# Reading a Helical Binder Against a PucR C-terminal Domain

The target is the PucR C-terminal helix-turn-helix domain-containing protein from an Actinomycetes bacterium.

Target sequence: MTDRPDELQRFYSETLEPLIAYDEQYETELVQTLETFLDRDGNVAQTAQRLYTHRHTVRYRLERVRELSGLDVGSSDGRERLSLGLKAMRVLGIAAPRGPATEAGAEAGRVPGGPQDRQR

Starting binder sequence: MSLEEFFKKIAPLMIKIFGEEVAEEIKKAMEAGTMDGLINRFEKEHPDLMEEVFDEFDKMMEEEEQ

This is the structural model for those sequences.
Amino acid sequence: MTDRPDELQRFYSETLEPLIAYDEQYETELVQTLETFLDRDGNVAQTAQRLYTHRHTVRYRLERVRELSGLDVGSSDGRERLSLGLKAMRVLGIAAPRGPATEAGAEAGRVPGGPQDRQR
Amino acid sequence: MSLEEFFKKIAPLMIKIFGEEVAEEIKKAMEAGTMDGLINRFEKEHPDLMEEVFDEFDKMMEEEEQ
């Protein structure tokens, strides 16, 4: 079975799986940061803002992405391949870990007793 | 900037601002290559102090870029 699903799995394993393993081992948010960075069209400041973290944190996380995946987020080719890796993860039904940063952001930004009723 | 260069610059600023009691923990993380996780935890636990670390880092980088 060397069909497209096997190729997608292998591509995912070469690009995204090392990031997921690192996030789980060291409680980091590489995948979430990469995903947000690509969604914000490569804007570090907007990425940091969306993730409730500092721009330097975004920068060193993305450099770790480069080290673990072998793909440079600073180049359009690297961004395209990493974006494809994220899409492959979704197509294959692999759940991306949202990690502690996602939970912390939800707690900071979600308020059962807050004024969210007023803003909606 | 490489991760090694970044962490070598950030570690002494973290010790300066958080205090000497974190020096052993930072040294271990540097040797293990796990500063990412340490900074992530420090930022969650002490966001104001970590912001101060990053502010000091920015000052240092401005001086080096002159």

Every structure and every binding outcome described here was computed by a structure prediction model; none was measured in an assay.

## Helix 4 of the binder: Phe54

The first candidate carried F54T, on the binder's fourth helix. Under F54T, the predicted affinity of this binder moved sharply downward, so the starting design remained the incumbent. The original Phe54 had packed against the target's His54 and His56. Thr54 had no reliably placed contacts in the model. A likely reason is that threonine is too small to replace the broad nonpolar surface of phenylalanine.

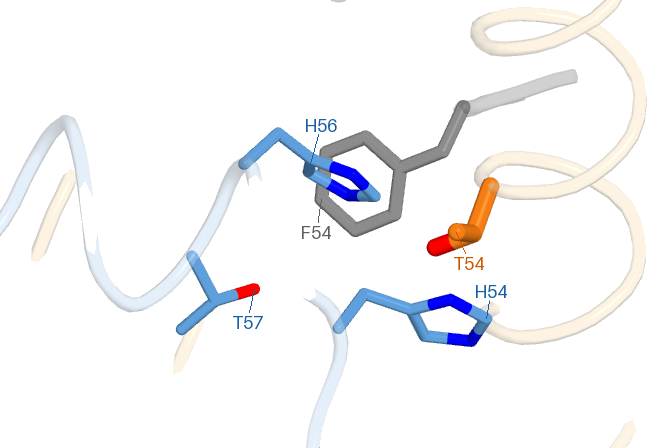
F54T, with the old side chain in gray, the new one in orange, and the target's His54, His56 and Thr57 in blue. Each close-up shows one of several predicted models, with close polar atoms joined by dashes; only those that persist from model to model count as bonds in the text.

The next candidate placed a longer polar side chain at the same position: F54Q. For the F54Q variant, binding to the target probably deteriorated, and by a large margin, so the incumbent was kept. Gln54 packed on the target's His54 and hydrogen-bonded to His54 and Thr57, but the packing on His56 was gone. The new polar contacts apparently did not make up for the lost nonpolar surface.

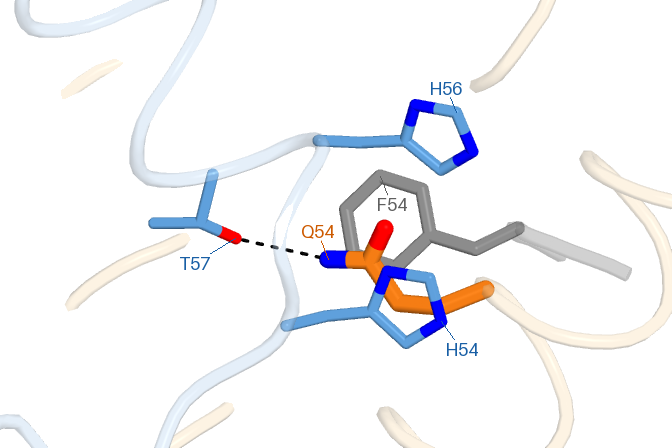
F54Q beside the target's His54, His56 and Thr57.

## Helix 1 of the binder: Leu3 and Phe6

Attention then moved to the first helix, with L3F. The L3F variant was predicted to leave this binder much less able to bind the target, and the incumbent stood. Phe3 packed on the same four target residues as Leu3 had: Tyr60, Glu63, Arg64 and Glu67. Elsewhere, the binder's Asp36 gained a backbone hydrogen bond to the target's Tyr60, while Gly33 lost its own to Arg64. These contacts do not account for so large a drop; the bulkier ring may simply have fitted less well.

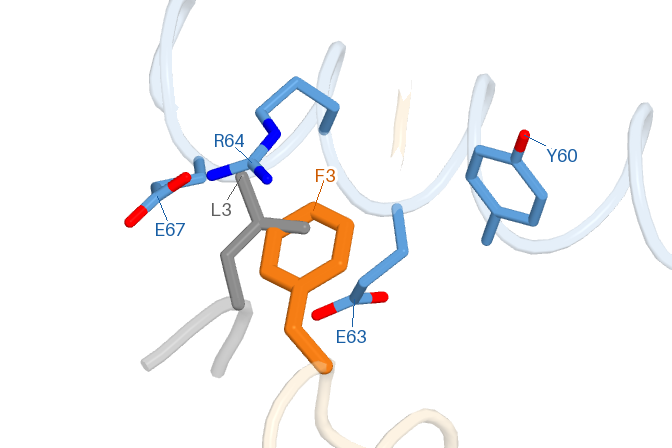
L3F beside the target's Tyr60, Glu63, Arg64 and Glu67.

One turn along the same helix, F6Y added a hydroxyl group to an aromatic ring. The F6Y variant showed poorer predicted binding, and the incumbent was unchanged. Phe6 had packed on the target's His56 and Tyr60; Tyr6 kept only Tyr60. The binder's Asp58 also lost its packing on His56. The weaker contact with His56 may have contributed to the decline.

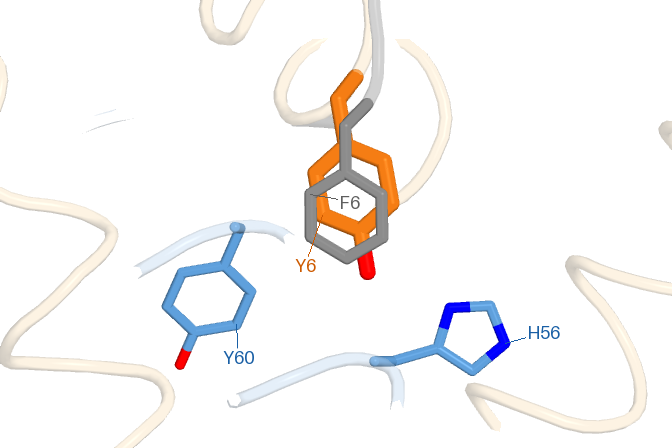
F6Y beside the target's His56 and Tyr60.

F6A tested the opposite change at that position, removing the ring altogether. F6A weakened binding in the prediction, and the incumbent again stayed in place. Ala6 still touched the target's Tyr60 but no longer reached His56. The binder's Ile10 and Phe54 picked up packing on Tyr60, which evidently was not enough. The loss of side-chain size is the probable cause.

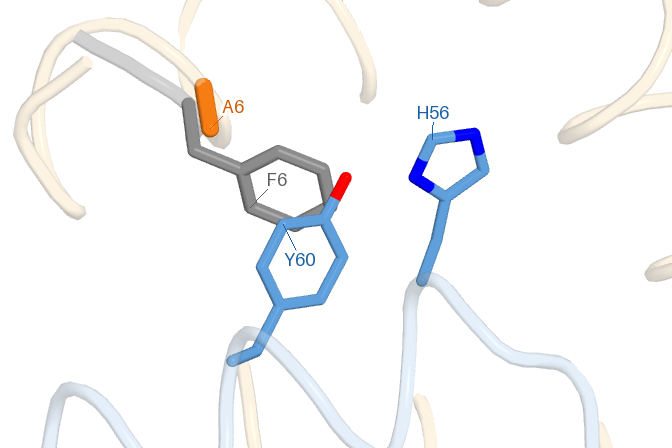
F6A beside the target's His56 and Tyr60.

## Helices 3 and 4 of the binder: the middle of the interface

On the third helix, I39M exchanged a branched nonpolar side chain for a longer, unbranched one. Under I39M, the predicted affinity of this binder moved upward, and the variant became the new incumbent. Both Ile39 and Met39 packed on the target's Tyr60, and the binder's Gly33 lost its backbone hydrogen bond to Arg64. The contact list therefore does not explain the gain, though methionine's flexibility may have let it settle better against the tyrosine.

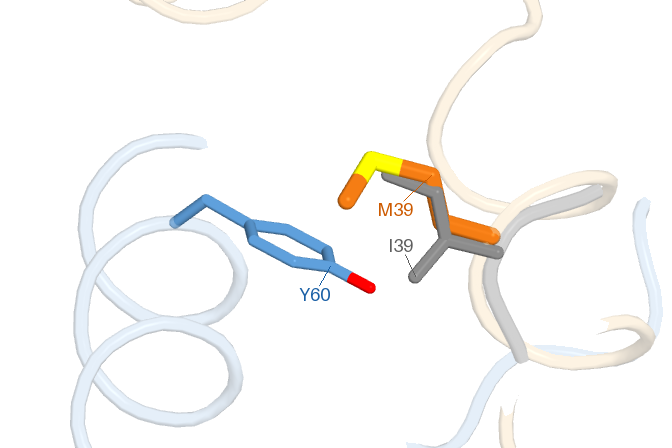
I39M beside the target's Tyr60.

With Met39 in place, E43D shortened an acidic side chain on the same helix. For the E43D variant, binding to the target probably persisted unchanged, so the incumbent was retained. Glu43 had hydrogen-bonded to the target's Thr53 and Thr57 and formed a salt bridge with Arg118. Asp43 kept only the hydrogen bond to Thr53. Retaining the negative charge may have helped to offset the lost contacts.

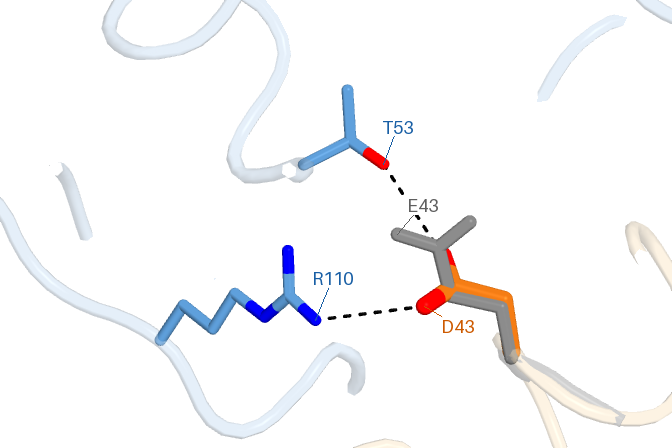
E43D beside the target's Thr53 and Arg110, with the old binder laid onto the new pose.

P47W placed a large aromatic side chain at the start of helix 4. The P47W variant was thought to leave this binder just as able to bind the target, and the incumbent did not change. Pro47 had made no steady contact, whereas Trp47 packed on the target's Tyr52, Thr53 and His54. Added contact surface did not translate into a predicted gain, and the contacts do not show why.

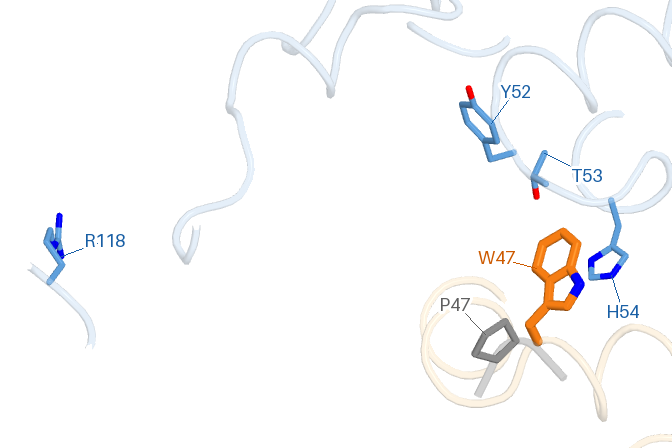
P47W beside the target's Tyr52, Thr53, His54 and Arg118.

Farther along helix 4, D58H replaced an acidic side chain with an imidazole. The D58H variant showed poorer predicted binding, leaving the incumbent as it was. Asp58 had formed a salt bridge with the target's Arg55, along with a hydrogen bond and packing to His56. His58 held no steady contact with the target. The loss of a negative charge opposite arginine is a natural explanation.

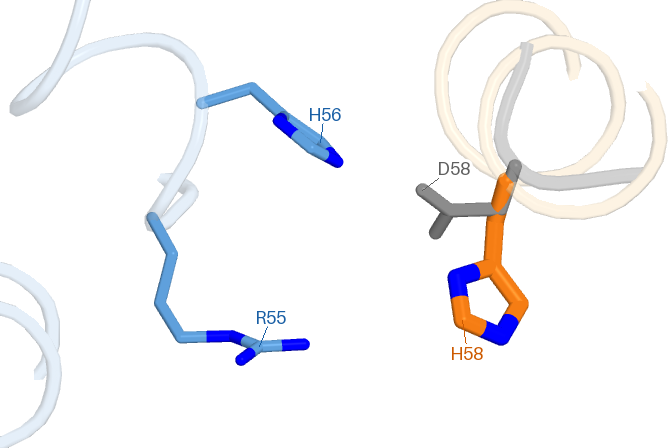
D58H beside the target's Arg55 and His56.

Back on helix 3, N40S shortened a polar side chain. N40S had no predicted effect on binding, and the incumbent was kept. Asn40 had hydrogen-bonded to the backbone of the target's Glu27 and to Arg61. Ser40 only grazed the target at Glu27, Thr28, Glu29, Tyr60 and Arg61. Those asparagine hydrogen bonds seem to have been worth little in the model.

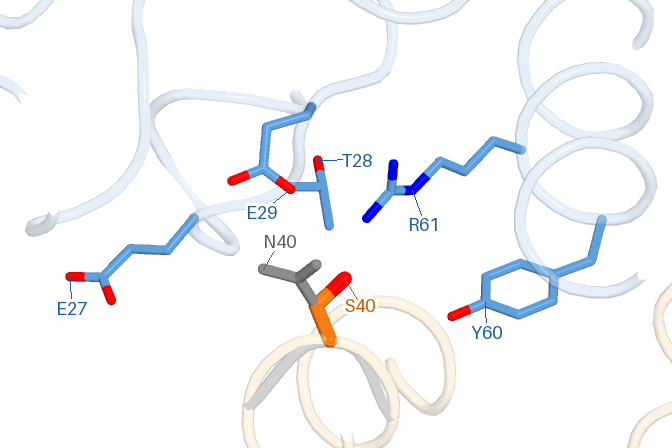
N40S beside the target's Glu27, Thr28, Glu29, Tyr60 and Arg61.

D58E returned to helix 4, this time keeping the acid and lengthening its side chain. Under D58E, the predicted affinity of this binder did not move, so the incumbent remained. Glu58 reproduced all of Asp58's contacts: the salt bridge with the target's Arg55, and the hydrogen bond and packing to His56. Set beside D58H, this suggests that the charge mattered more than the exact length.

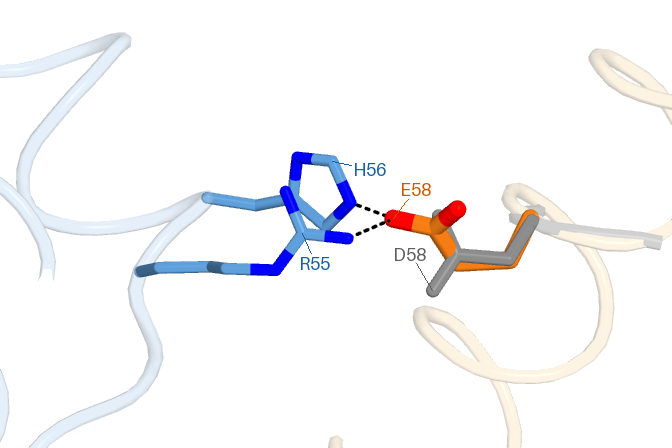
D58E beside the target's Arg55 and His56.

G37A added a single methyl group on helix 3. For the G37A variant, binding to the target probably improved, and this candidate became the incumbent, now carrying both Met39 and Ala37. Gly37 had made only slight contact with the target's Tyr26 and Thr28; Ala37 packed on Tyr26. The binder's Gly33 regained its backbone hydrogen bond to Arg64, and Asp36 packed on Tyr60. The small nonpolar addition beside Tyr26 may have helped.

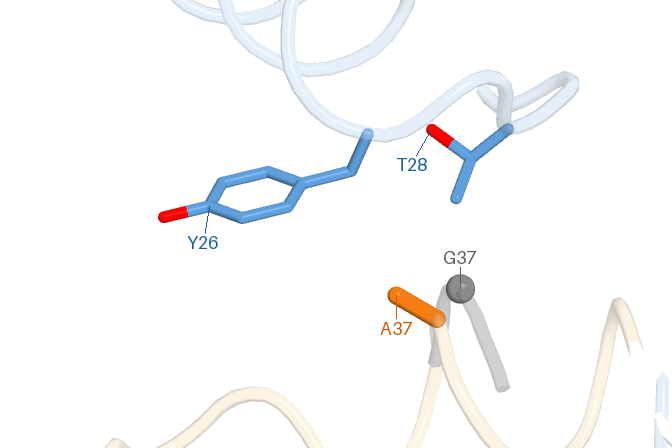
G37A beside the target's Tyr26 and Thr28.

D48E lengthened an acidic side chain near the start of helix 4. The D48E variant was predicted to leave this binder just as able to bind the target, and the incumbent carried on. Neither Asp48 nor Glu48 made steady contact with the target. With the charge preserved and no contact at stake, a flat result is unsurprising.

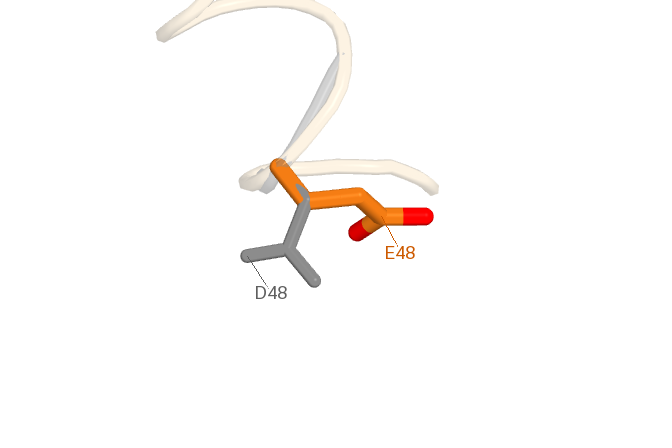
D48E, with the old binder laid onto the new pose and no target residue close enough to be drawn.

E43K reversed the charge at position 43 on helix 3. The E43K variant showed poorer predicted binding, so the incumbent held. Glu43 had hydrogen-bonded to the target's Thr53 and Thr57 and packed on Thr57. Lys43 kept only the hydrogen bond to Thr53. Since E43D had also been reduced to that one bond without a predicted cost, the change of charge is the likelier problem.

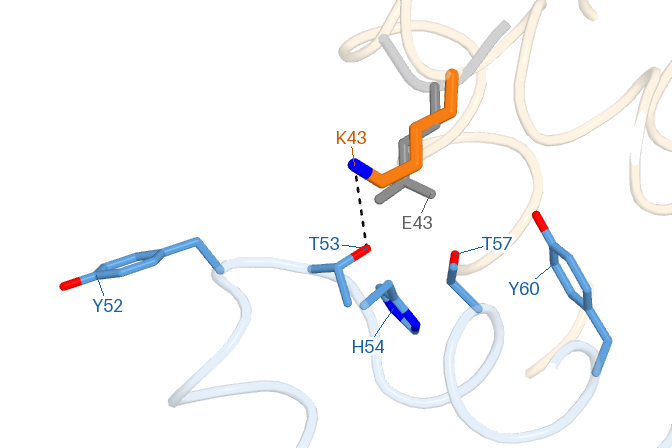
E43K beside the target's Tyr52, Thr53, His54, Thr57 and Tyr60.

## Revisiting the aromatic and polar positions

F6Y was tried again on helix 1, now alongside Met39 and Ala37. F6Y had no predicted effect on binding this time, and the incumbent stayed. Phe6 had been packing on the target's Tyr60 alone; Tyr6 packed on both His56 and Tyr60 and hydrogen-bonded to His56. Regained contact with His56 may be why tyrosine was tolerated in this background.

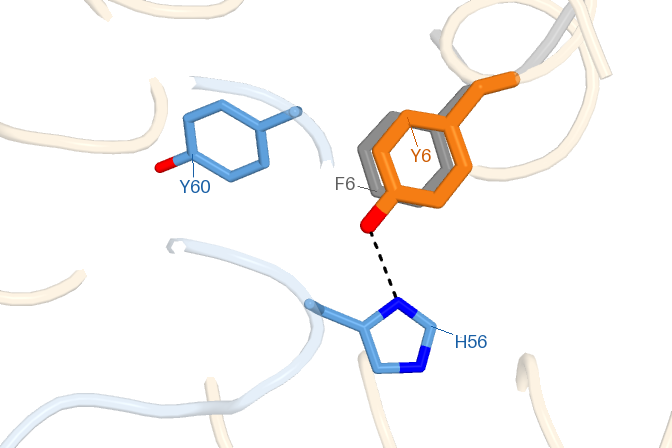
F6Y in the later background, beside the target's His56 and Tyr60.

N40F put a large nonpolar ring on helix 3. Under N40F, the predicted affinity of this binder moved downward, and the incumbent was retained. Asn40 had hydrogen-bonded to the target's Glu29, Arg61 and the backbone of Glu27, and its own backbone had bonded to Tyr60. Phe40 instead packed on Glu27, Glu29 and Arg61, and the binder's Lys44 lost its salt bridge with Glu29. A nonpolar ring is probably a poor match for such charged neighbors.

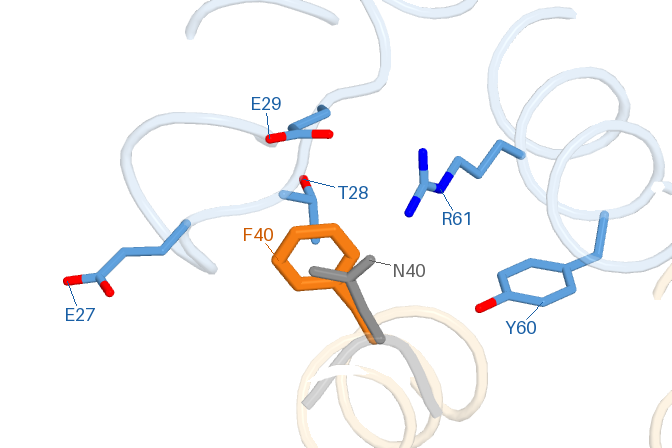
N40F beside the target's Glu27, Thr28, Glu29, Tyr60 and Arg61.

F54H returned to helix 4 with a smaller, more polar ring. For the F54H variant, binding to the target probably deteriorated, again by a large margin, and the incumbent stood. His54 packed on the target's His54 and His56 just as Phe54 had, and the binder's Phe6, Phe7 and Glu43 even gained contacts. The contacts do not explain the fall, although histidine's greater polarity may have counted against it.

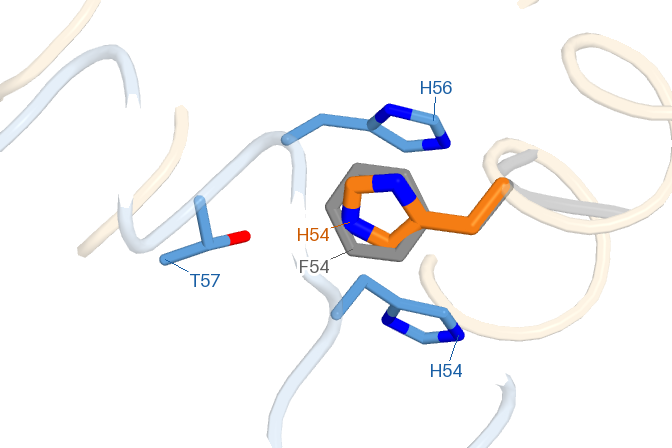
F54H beside the target's His54, His56 and Thr57, with the old binder laid onto the new pose.

One turn farther along, F57W enlarged another aromatic side chain. The F57W variant was thought to leave this binder just as able to bind the target, so the incumbent was kept. Phe57 and Trp57 both packed on the target's His56. Either aromatic side chain seems able to serve here.

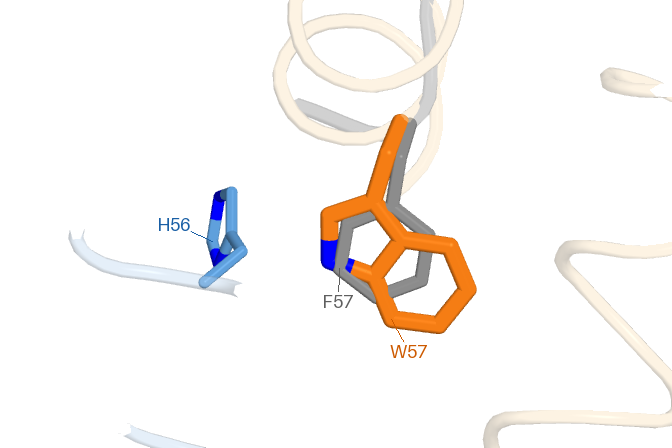
F57W beside the target's His56, with the old binder laid onto the new pose.

N40D gave position 40 on helix 3 a negative charge. The N40D variant showed better predicted binding and became the incumbent. Asp40 formed a salt bridge with the target's Arg61 and a hydrogen bond to Tyr60, while keeping the backbone bond to Tyr60. It gave up Asn40's bonds to Glu27 and Glu29. Ala37's packing on Tyr26 and Lys44's salt bridge with Glu29 also disappeared, yet the balance was favorable, perhaps because of the new charge pairing with arginine.

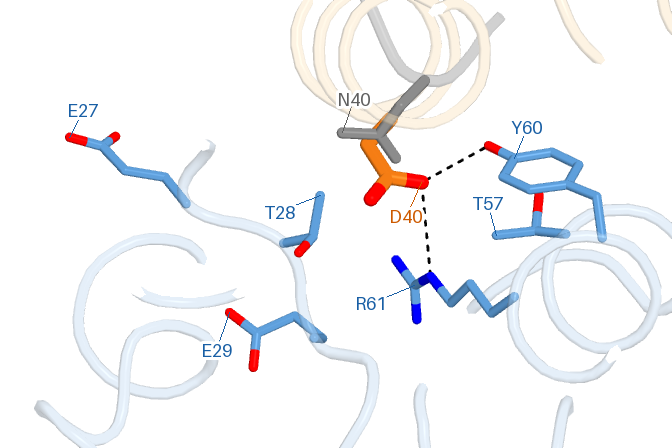
N40D beside the target's Glu27, Thr28, Glu29, Thr57, Tyr60 and Arg61.

## The finished design

The last incumbent was the best design overall. It carried I39M, G37A and N40D, and its predicted binding was far better than that of the starting design.

Final binder sequence: MSLEEFFKKIAPLMIKIFGEEVAEEIKKAMEAGTMDALMDRFEKEHPDLMEEVFDEFDKMMEEEEQ

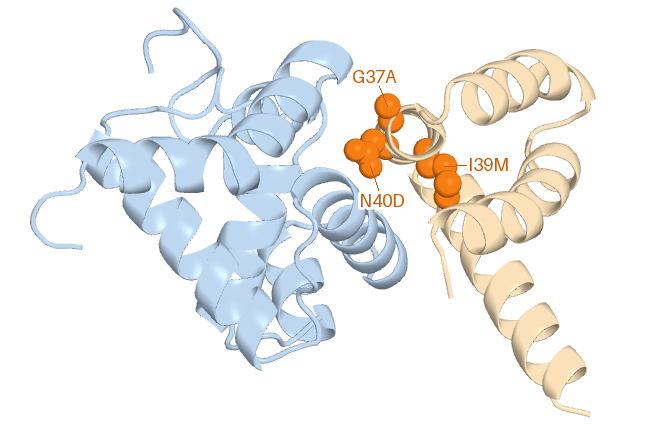
The final complex, with the target in pale blue, the binder in pale orange, and the side chains that differ from the start shown as orange spheres.

## What this target wants from a binder

The predictions favored a nonpolar core facing the target's Tyr60, His54 and His56. Phe54 was the most demanding position tested there: threonine, glutamine and histidine all brought large predicted losses, so polar replacements are best avoided. Leu3 should stay, since phenylalanine was much worse. Position 6 favored an aromatic side chain over alanine, with tyrosine acceptable only in the later background. Position 57 accepted phenylalanine or tryptophan, and position 39 favored methionine over isoleucine.

Around that core, the predictions favored acidic side chains. At position 58, aspartate and glutamate served equally well near the target's Arg55, and histidine did not. Position 43 tolerated either acid but not lysine. At position 40, aspartate near Arg61 was best, serine matched asparagine, and phenylalanine was worse. Asp36, which was never varied, paired with Arg64 and Tyr22 in the final model.

Alanine was favored over glycine at position 37, although its contact with Tyr26 did not persist in the final model, so the reason remains uncertain. Changes at positions 47 and 48 made no predicted difference, even when tryptophan added contacts. More contact alone is therefore a weak guide; the predictions favored matching nonpolar surface to the histidines and Tyr60, and negative charge to the arginines.